# Varying an antibody Fv against a manganese transport regulator

Our target is a manganese transport regulator, with this sequence: MTRQDSSEDYLEAILAIRSKRGFCRNVDIAERLDLSRPSVTKAVARLSNLSLVEVVDHDVRLTTAGERLAEETLAKHRFFERMLLDTGVDAEVASKEACRMEHCISADSFEKLSSHLKRTRMSAQ

Here is the starting Fv (chains numbered sequentially, H: marking heavy, L: light, and no prefix the target): VH: QITLKESGPTLVKPTQTLTLTCTFSGFSLSTIGILVSWIRQPPGKALEWLASIYGSDNKLYNPSLKSRLTVTKDTSKNQVVLTMTNMDPVDTATYYCARHIGWVIDYWGQGTLVTVSS VL: DIQMTQSPSSLSTSVGDRVTITCRASQDIGSDLAWYQQKPGKAPKLLIAYAPNLESGVASRFSGSGSGTDFTFTISSLQPEDVATYFCQQDYSQSLTFGQGTKLEIK

Backbone model:
Amino acid sequence: MTRQDSSEDYLEAILAIRSKRGFCRNVDIAERLDLSRPSVTKAVARLSNLSLVEVVDHDVRLTTAGERLAEETLAKHRFFERMLLDTGVDAEVASKEACRMEHCISADSFEKLSSHLKRTRMSAQ
Amino acid sequence: QITLKESGPTLVKPTQTLTLTCTFSGFSLSTIGILVSWIRQPPGKALEWLASIYGSDNKLYNPSLKSRLTVTKDTSKNQVVLTMTNMDPVDTATYYCARHIGWVIDYWGQGTLVTVSS
Amino acid sequence: DIQMTQSPSSLSTSVGDRVTITCRASQDIGSDLAWYQQKPGKAPKLLIAYAPNLESGVASRFSGSGSGTDFTFTISSLQPEDVATYFCQQDYSQSLTFGQGTKLEIK
């Protein structure tokens, strides 16, 4: 697992937590990712230094750059998860494997692949 | 010719359980990538998705209604069944079953109006 | 849930006029949006998937455009048979949501 993969997992988690609750604390991230609080504190500080998050009154917020990367990662996850579900892969396995797959493809390659596959499925019907 | 048809009661009393059956022809749920979805439309209001089921038996539910919904299938009979518990007058709607493929719904049943009233 | 907001809620215009209906998603959904036509007492009919892709057998006066959060549905020259309610629908998430609809009438 690379440092970039770890950042994407954190940003995706922050996006998901904020979308559900409207705010995000380090404890929420730790619970979602099954990580220790010290590890989350260190990672959030690193993401802040990269200008991907801002911490305001204990609320972890995404910057514009952080949100864009989180949304790109989430889009890949949803697409791969849906493809696996469509083939009959068990839902928990589909989610877990989609999570791995999302880190293996660039944004440009993903856009081209997903667009092609969507068009191909429509034409085949 | 792809067709879907909803069947079941048209009048249900409050608190009762609604059971609707979708019988379809011209396709099979065993085809990869196909779901059957249940969607309802209250009179004069927006469509609301309820549940979907794959041939693999993977199921998707509207989170706001999940505790009240069960979707099941019989692939050999080309049937999908929706069960909705604790019906209330606000659940009065036309209920559709539909073929969901890719990221779109391409064939709809004619719908069945279910009225929930004493 | 991803909220889909349509504008306008209703529209009355003349045969031959250009009709424009908009749909806004509460988050970026890429191009994962479809447009449906529903005539009174009938089930919806799919017109456009992943704008601008017309479904087979759909008249060329219908078109769609947009990506991200803002999408547009257009009828280039309104015909009498186009009186209906038009809906957008997203399937970006596993939870489908629909726009509230735009009722189209002829003056």
């Amino acid at each position: 697992m690379t440092r970039q993969d770890s950042s994407e997992d954190y940003l995706e988690a922050i996006l998901a937590i904020r979308s559900k609750r409207g705010f995000c604390r380090n404890v929420d991230i730790a619970e979602r990712l099954d990580l220790s609080r010290p590890s989350v504190t260190k990672a959030v500080a690193r993401l802040s230094n990269l200008s991907l998050v801002e911490v305001v009154d204990h609320d972890v917020r995404l910057t514009t750059a952080g949100e864009r990367l989180a949304e790109e990662t989430l889009a890949k996850h949803r697409f791969f998860e849906r493809m696996l579900l469509d083939t009959g892969v068990d839902a928990e396995v589909a989610s877990k494997e989609a999570c791995r797959m999302e880190h293996c493809i660039s944004a440009d390659s993903f856009e081209k692949l997903s667009s092609h596959l969507k068009r191909t499925r429509m034409s085949a019907q | 010719q792809i067709t879907l048809k909803e069947s079941g009661p048209t009048l249900v009393k409050p608190t009762q359980t609604l059971t609707l059956t979708c019988t379809f022809s011209g396709f099979s749920l065993s085809t990869i990538g196909i779901l059957v979805s249940w969607i309802r439309q209250p009179p004069g209001k927006a469509l609301e998705w309820l549940a979907s089921i794959y041939g693999s038996d993977n199921k998707l539910y509207n989170p706001s209604l999940k505790s009240r919904l069960t979707v099941t299938k019989d692939t050999s009979k080309n049937q999908v069944v929706l069960t909705m518990t604790n019906m209330d007058p606000v659940d009065t709607a036309t209920y559709y079953c539909a073929r969901h493929i890719g990221w779109v719904i391409d064939y709809w049943g004619q719908g069945t109006l279910v009225t929930v009233s004493s | 849930d991803i909220q889909m907001t349509q504008s306008p809620s209703s529209l009355s215009t003349s045969v031959g006029d250009r009709v424009t209906i908009t749909c806004r998603a509460s988050q970026d959904i890429g191009s994962d949006l479809a447009w449906y036509q529903q005539k009174p007492g009938k089930a919806p009919k799919l017109l456009i998937a992943y704008a601008p892709n017309l479904e087979s057998g759909v008249a060329s006066r219908f078109s769609g455009s947009g990506s991200g959060t803002d999408f547009t549905f257009t009828i280039s020259s309104l015909q009498p048979e186009d009186v209906a309610t038009y809906f957008c629908q997203q399937d970006y998430s596993q939870s489908l949501t629909f726009g509230q609809g735009t009722k189209l009438e002829i003056k």

Every effect on binding described here, like every structure, is computed by a prediction model and not measured in a laboratory.

## L:D32→V and L:D91→Y

We begin with L:D32→V and L:D91→Y, a mutant that is less likely to bind than the start, by the model. L:D32, in CDR-L1, forms a salt bridge with K118, while L:D91, in CDR-L3, has no consistent partner at this stage. The mutant cannot be placed reliably on the target. Losing the salt bridge is a plausible cause, but we cannot separate the two substitutions. The start remains our baseline, the best design so far.

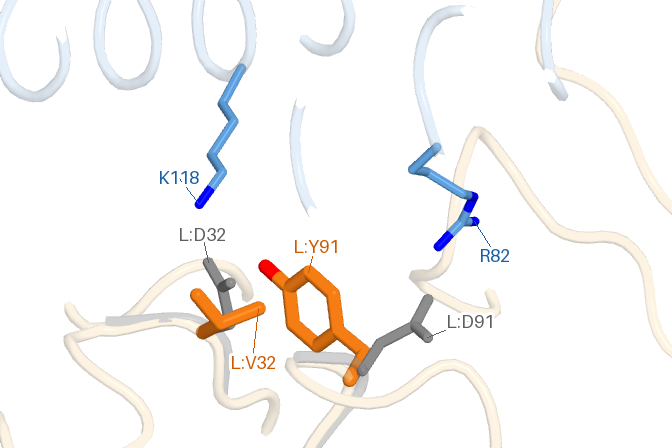
L:D32→V and L:D91→Y overlaid on the baseline pose near R82 and K118, with old side chains gray, new ones orange and target residues blue. These views use one predicted model apiece and draw its polar contacts as dashes; the description keeps to bonds found in a majority of the models.

## H:G102→N

In CDR-H3, H:G102→N is predicted to be harmful. The glycine hydrogen-bonds to R82 through its backbone, and with asparagine the pose becomes uncertain. Asparagine has those backbone atoms too, so perhaps the loop needs glycine's small size or conformational freedom. We keep the glycine.

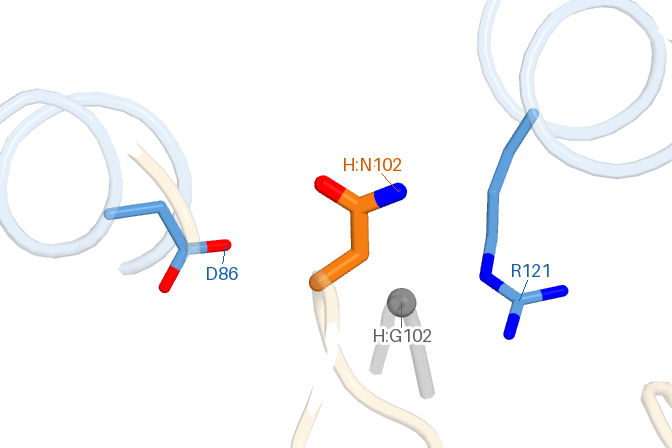
H:G102→N with target residues D86 and R121.

## L:G30→W

Now take L:G30→W, in CDR-L1, which the calculation favors. The glycine has no regular contact with the target, whereas tryptophan lies against R68, E71, E72 and A75. Notice that most of these are charged. Their side chains still contain stretches of carbon, and a broad ring probably gains by covering those along with the alanine. This mutant becomes the baseline.

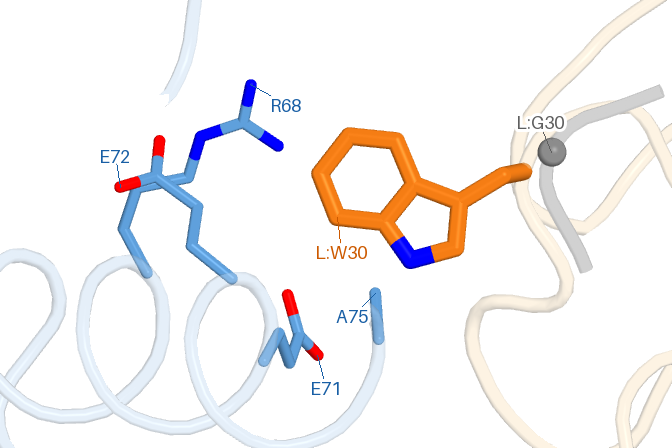
L:G30→W with target residues R68, E71, E72 and A75.

## H:T31→F and L:E55→W

Together, H:T31→F and L:E55→W are predicted to be very harmful. In the baseline, H:T31 of CDR-H1 makes no lasting contact, but L:E55 of CDR-L2 forms a salt bridge with R121. The mutant yields no dependable pose. The lost charge pair, the added bulk or both could be responsible, and neither substitution is kept.

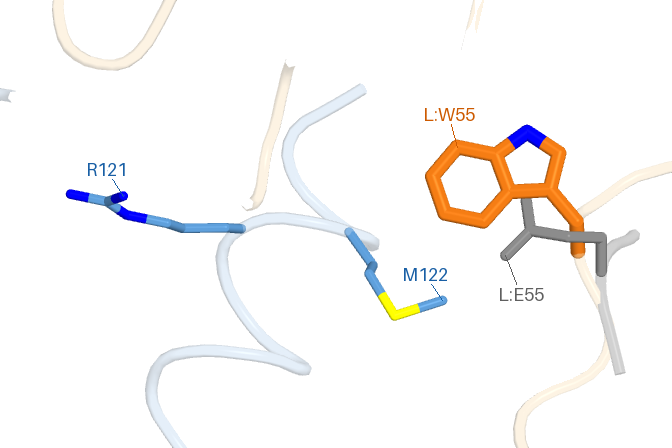
L:E55→W with target residues R121 and M122.

## H:I34→F

The calculation disfavors H:I34→F, in CDR-H1. The isoleucine has no consistent target contact, and the mutant's placement is unreliable, so the contacts do not explain this result. The baseline stands.

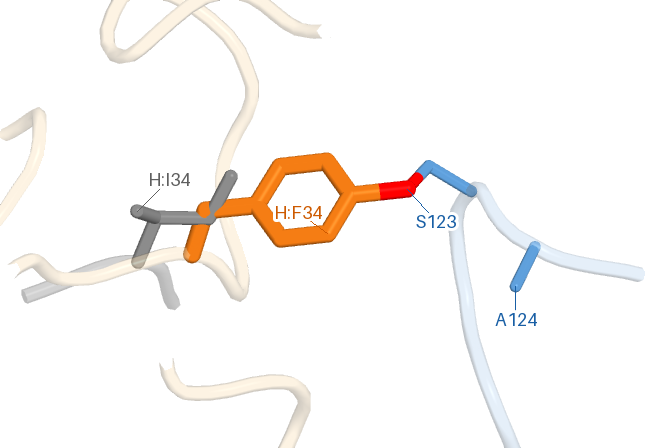
H:I34→F with target residues S123 and A124.

## H:H100→E and L:Y92→E

With H:H100→E and L:Y92→E, the Fv is less likely to bind, by the model. H:H100, in CDR-H3, hydrogen-bonds to R82. L:Y92, in CDR-L3, rests against A75 and R78 and hydrogen-bonds to the A75 backbone. You might expect glutamates to suit those arginines, yet no convincing complex emerges. A nearby opposite charge may be too little to replace a fitted ring, though we cannot tell which position matters. Both substitutions are dropped.

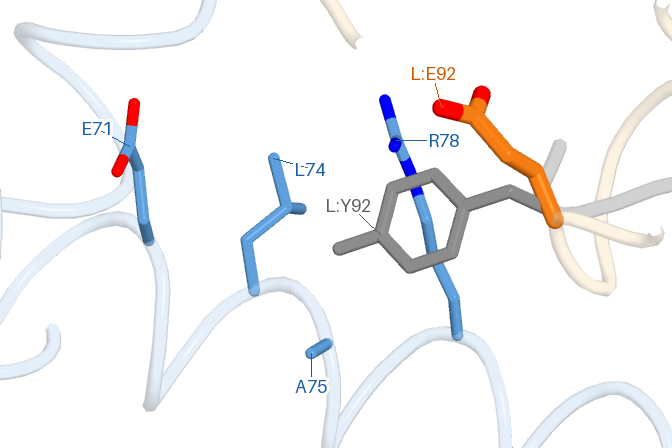
L:Y92→E with target residues E71, L74, A75 and R78.

## H:G33→L

Back in CDR-H1, H:G33→L is strongly disfavored by the calculation. The glycine's backbone hydrogen-bonds directly to the backbone of D86, which brings the two chains close. With leucine, the model finds no arrangement it trusts. A reasonable inference is that this close approach leaves no room for a large side chain, and glycine stays.

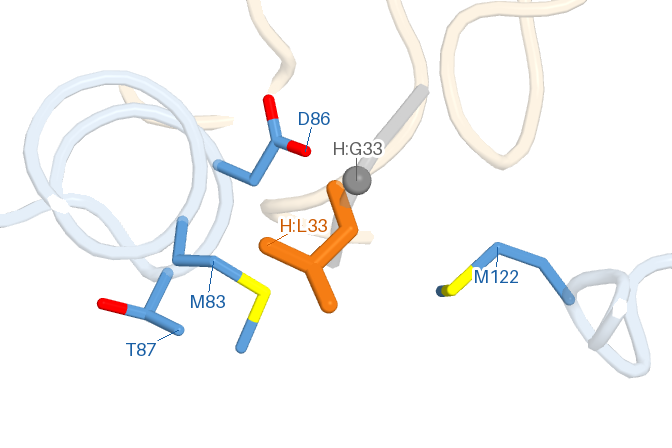
H:G33→L overlaid on the baseline pose, with target residues M83, D86, T87 and M122.

## H:L35→R and L:D28→N

The pair H:L35→R and L:D28→N makes the Fv much more likely to bind, by the model. In CDR-H1, H:L35 only grazes D86, while arginine forms a salt bridge with it, despite coming near the positive R82. In CDR-L1, L:D28 sits close to the similarly negative E71, while neutral asparagine leans against that glutamate and hydrogen-bonds to it. Meanwhile, L:W30 loses its contact with R68.

So one substitution adds an attraction and the other replaces a likely repulsion with a hydrogen bond. Both make chemical sense, but we cannot divide the credit. They enter the baseline together.

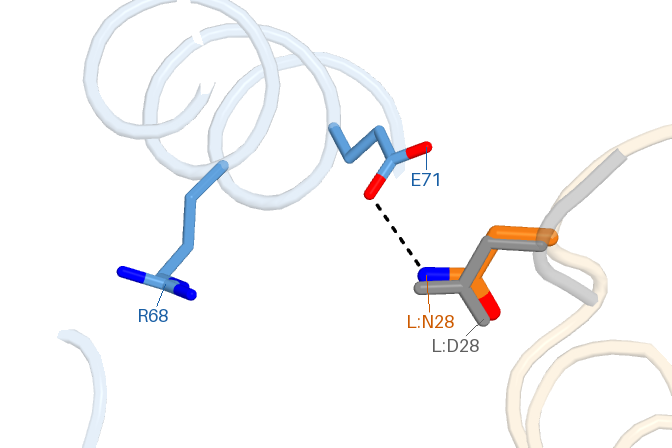
L:D28→N with target residues R68 and E71.

## H:I101→Y

Next comes H:I101→Y in CDR-H3, predicted to be harmful. The isoleucine nestles against R121 and M122. Tyrosine holds no steady contact, and the neighboring H:G102 loses its backbone hydrogen bond to R82. The larger ring may shift the loop, spreading the cost beyond its own position. We retain isoleucine.

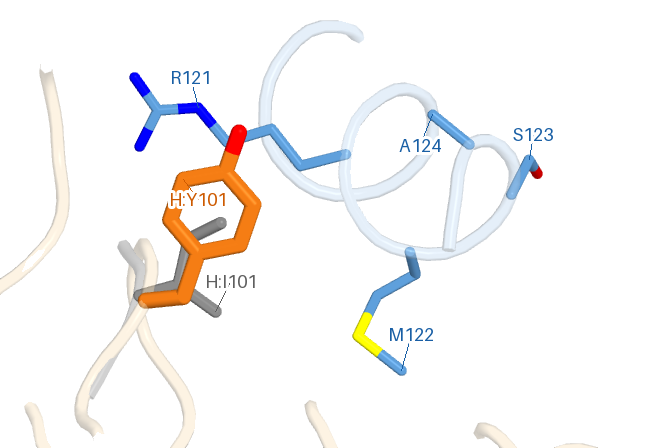
H:I101→Y with target residues R121, M122, S123 and A124.

## H:W103→D

Further along that loop, H:W103→D leaves the Fv far less likely to bind, by the model. The tryptophan touches F79, R82, M83 and K118, spanning two helical stretches of the target. With aspartate there is no trustworthy pose. A short, charged side chain presumably cannot cover the nonpolar surface of F79 and M83, even with positive residues nearby. The baseline is unchanged.

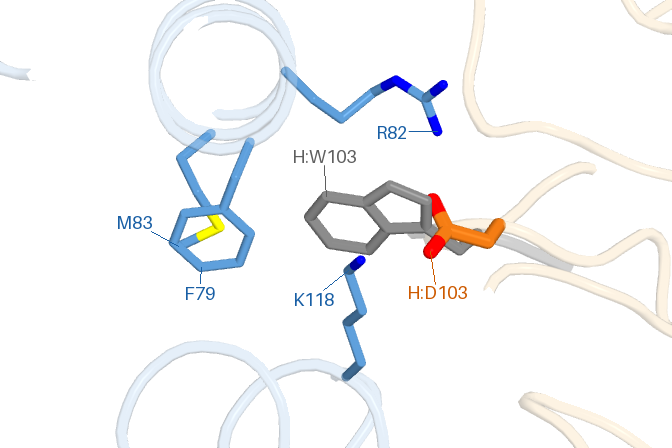
H:W103→D overlaid on the baseline pose, with target residues F79, R82, M83 and K118.

## L:D32→T

On its own, L:D32→T is disfavored by the calculation. The salt bridge to K118 gives way to a glancing contact, and H:W103 loses touch with M83. This agrees with the earlier mutant carrying valine here, since both replacements remove the charge. K118 seems to want an acidic partner, and we keep the aspartate.

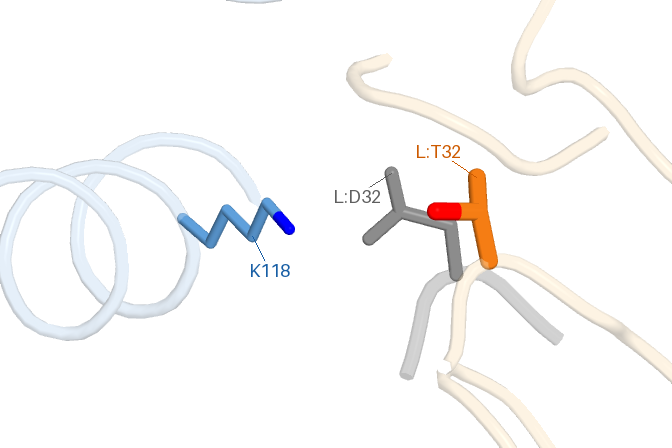
L:D32→T with target residue K118.

## L:P52→D

In CDR-L2, L:P52→D is predicted to be helpful. Proline has no regular partner on the target, while aspartate makes a salt bridge with R119. The gain probably comes from putting a negative charge at an unused position that faces this basic stretch of helix. We carry it forward as the new baseline.

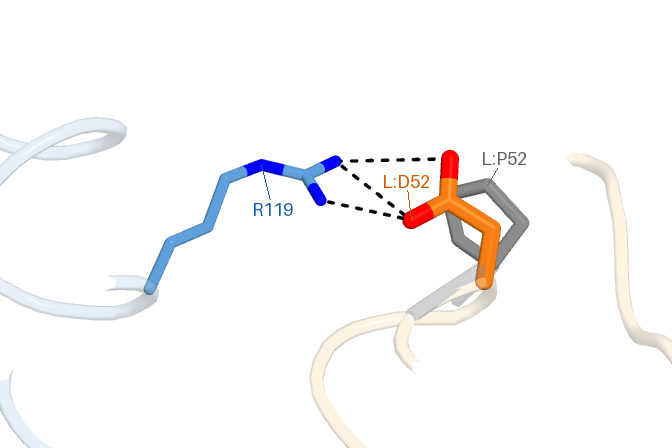
L:P52→D with target residue R119.

## L:N28→G

The L:N28→G mutant is less likely to bind, by the model. Glycine gives up the asparagine's hydrogen bond and close fit with E71, and L:W30 also loses contact with that residue. Glycine is uncharged too, so this suggests that asparagine does more than relieve the original aspartate's repulsion. Asparagine stays.

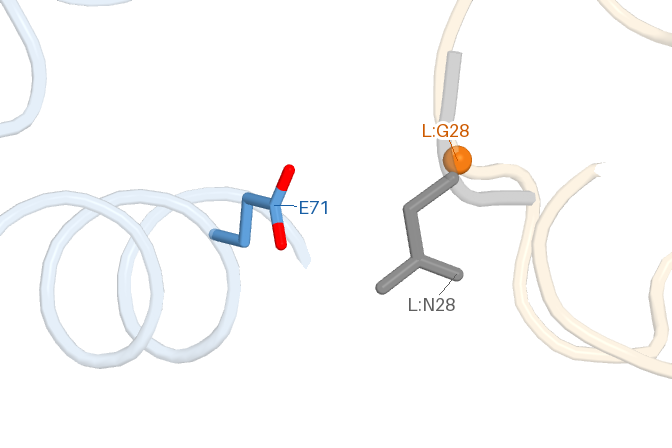
L:N28→G with target residue E71.

## H:S56→L and H:G102→N

Combining H:S56→L with H:G102→N is predicted to be very harmful. In CDR-H2, leucine loses the serine's contact with G88. H:N102 trades the glycine's backbone bond to R82 for a hydrogen bond to the T120 backbone and a contact with R121.

Elsewhere, H:N58 gains a hydrogen bond to the backbone of target L85, but H:I32 leaves T87, and both H:G33 and H:Y54 lose their hydrogen bonds to D86. The new contacts apparently fail to make up for that disruption. H:G102→N is disfavored alone on an earlier baseline, so it probably contributes, though its share is unknown. We keep neither substitution.

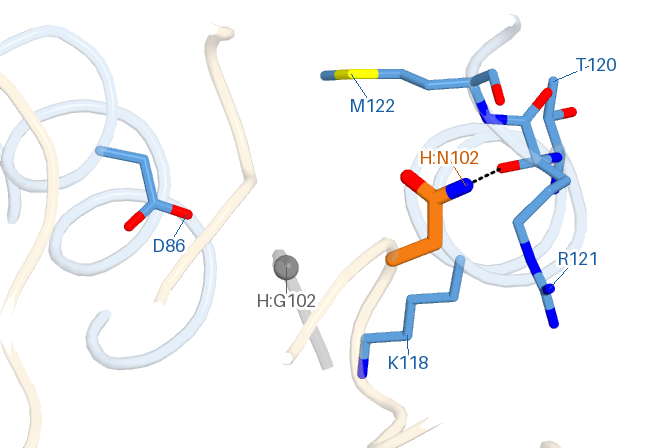
H:G102→N with target residues D86, K118, T120, R121 and M122.

## L:Y50→D and L:Y92→F

For L:Y50→D with L:Y92→F, the calculation again favors the baseline. L:Y50, in CDR-L2, lies across S115, K118 and R119, whereas aspartate merely brushes the latter two. L:F92 still rests on A75 and R78 and adds target L74, but lacks the hydroxyl to bond with the A75 backbone. L:N53 also loses a hydrogen bond to R119, while H:I101 gains contact with R121. The cost could lie in the missing ring, the missing hydroxyl or both. The tyrosines remain.

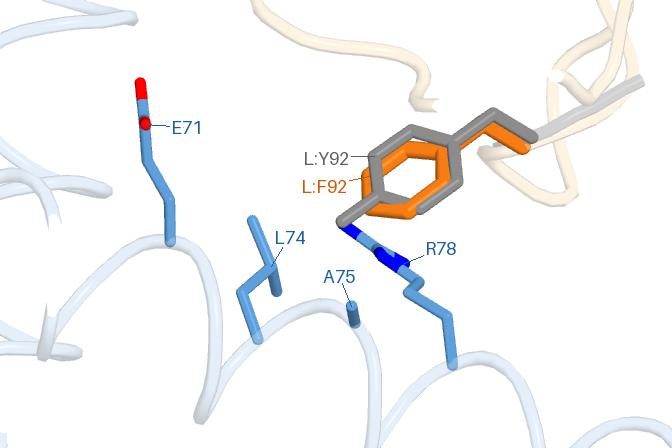
L:Y92→F with target residues E71, L74, A75 and R78.

## H:Y54→R and H:R99→L

With H:Y54→R and H:R99→L, binding is much less likely, by the model. H:Y54, in CDR-H2, sits against target L85 and D86 and hydrogen-bonds to D86. Arginine keeps the L85 contact and forms a salt bridge with D86, but lies close to R82. Although H:W103 gains a backbone hydrogen bond to R82, H:R35 loses its own bridge to D86, and H:N58 loses its bonds to the V89 and A91 backbones.

H:R54 and H:R35 may be competing for one aspartate. However, H:R99→L in CDR-H3 could act indirectly, even though neither residue there has a steady target contact. The baseline holds.

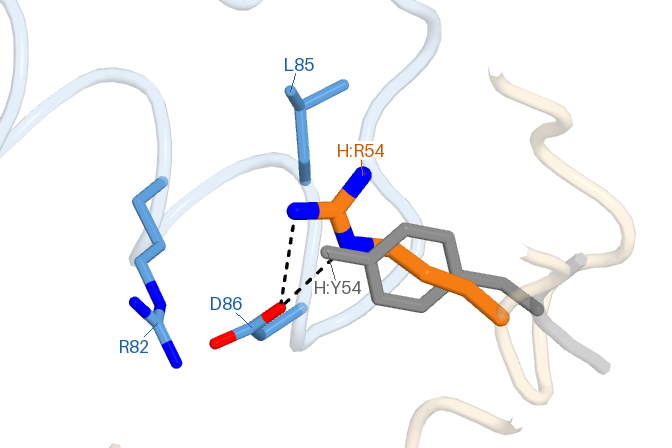
H:Y54→R with target residues R82, L85 and D86.

## What this target wants from a binder

The best design of the series carries H:L35→R, L:D28→N, L:G30→W and L:P52→D. It is far more likely to bind than the start, by the model, and its interface is predicted with confidence.

Its sequence is: VH: QITLKESGPTLVKPTQTLTLTCTFSGFSLSTIGIRVSWIRQPPGKALEWLASIYGSDNKLYNPSLKSRLTVTKDTSKNQVVLTMTNMDPVDTATYYCARHIGWVIDYWGQGTLVTVSS VL: DIQMTQSPSSLSTSVGDRVTITCRASQNIWSDLAWYQQKPGKAPKLLIAYADNLESGVASRFSGSGSGTDFTFTISSLQPEDVATYFCQQDYSQSLTFGQGTKLEIK

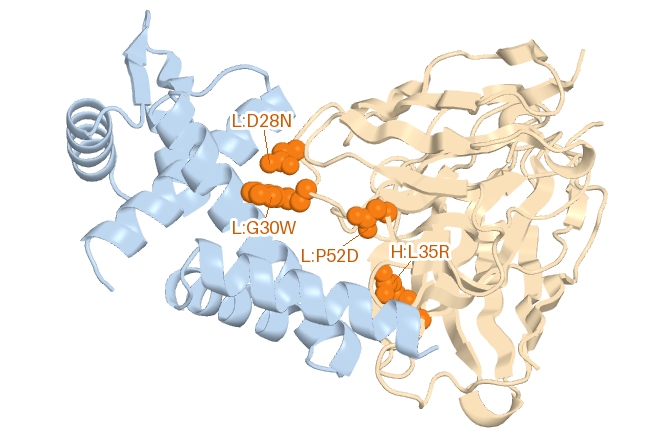
The whole final complex, with the target pale blue, the binder pale orange and side chains that differ from the start as orange spheres.

Around target R82 and D86, the predictions favor a close fit. Glycines at H:G33 and H:G102 supply backbone hydrogen bonds, H:R35 and H:Y54 engage D86, and L:D91 pairs with R82. The large aromatic H:W103 covers F79 and M83, while the small, polar H:S56 and H:N58 meet the stretch from G88 to A91.

On either side, they favor matching the local chemistry. Near the acidic E71, that means a neutral hydrogen-bond donor at L:N28 and a broad ring at L:W30, with L:Y92 further along the helix. At the basic K118 and R119, it means acids at L:D32 and L:D52, with the aromatic L:Y50 alongside.

The predictions argue against enlarging those glycines, placing aromatic rings at H:I34 or H:I101, and removing the charge at L:D32. They also disfavor every mutant that trades a contacting ring for a charged side chain, although only H:W103→D tests this alone. In the favored mutants, new interactions come from positions that were idle or poorly matched, and the established anchors stay in place.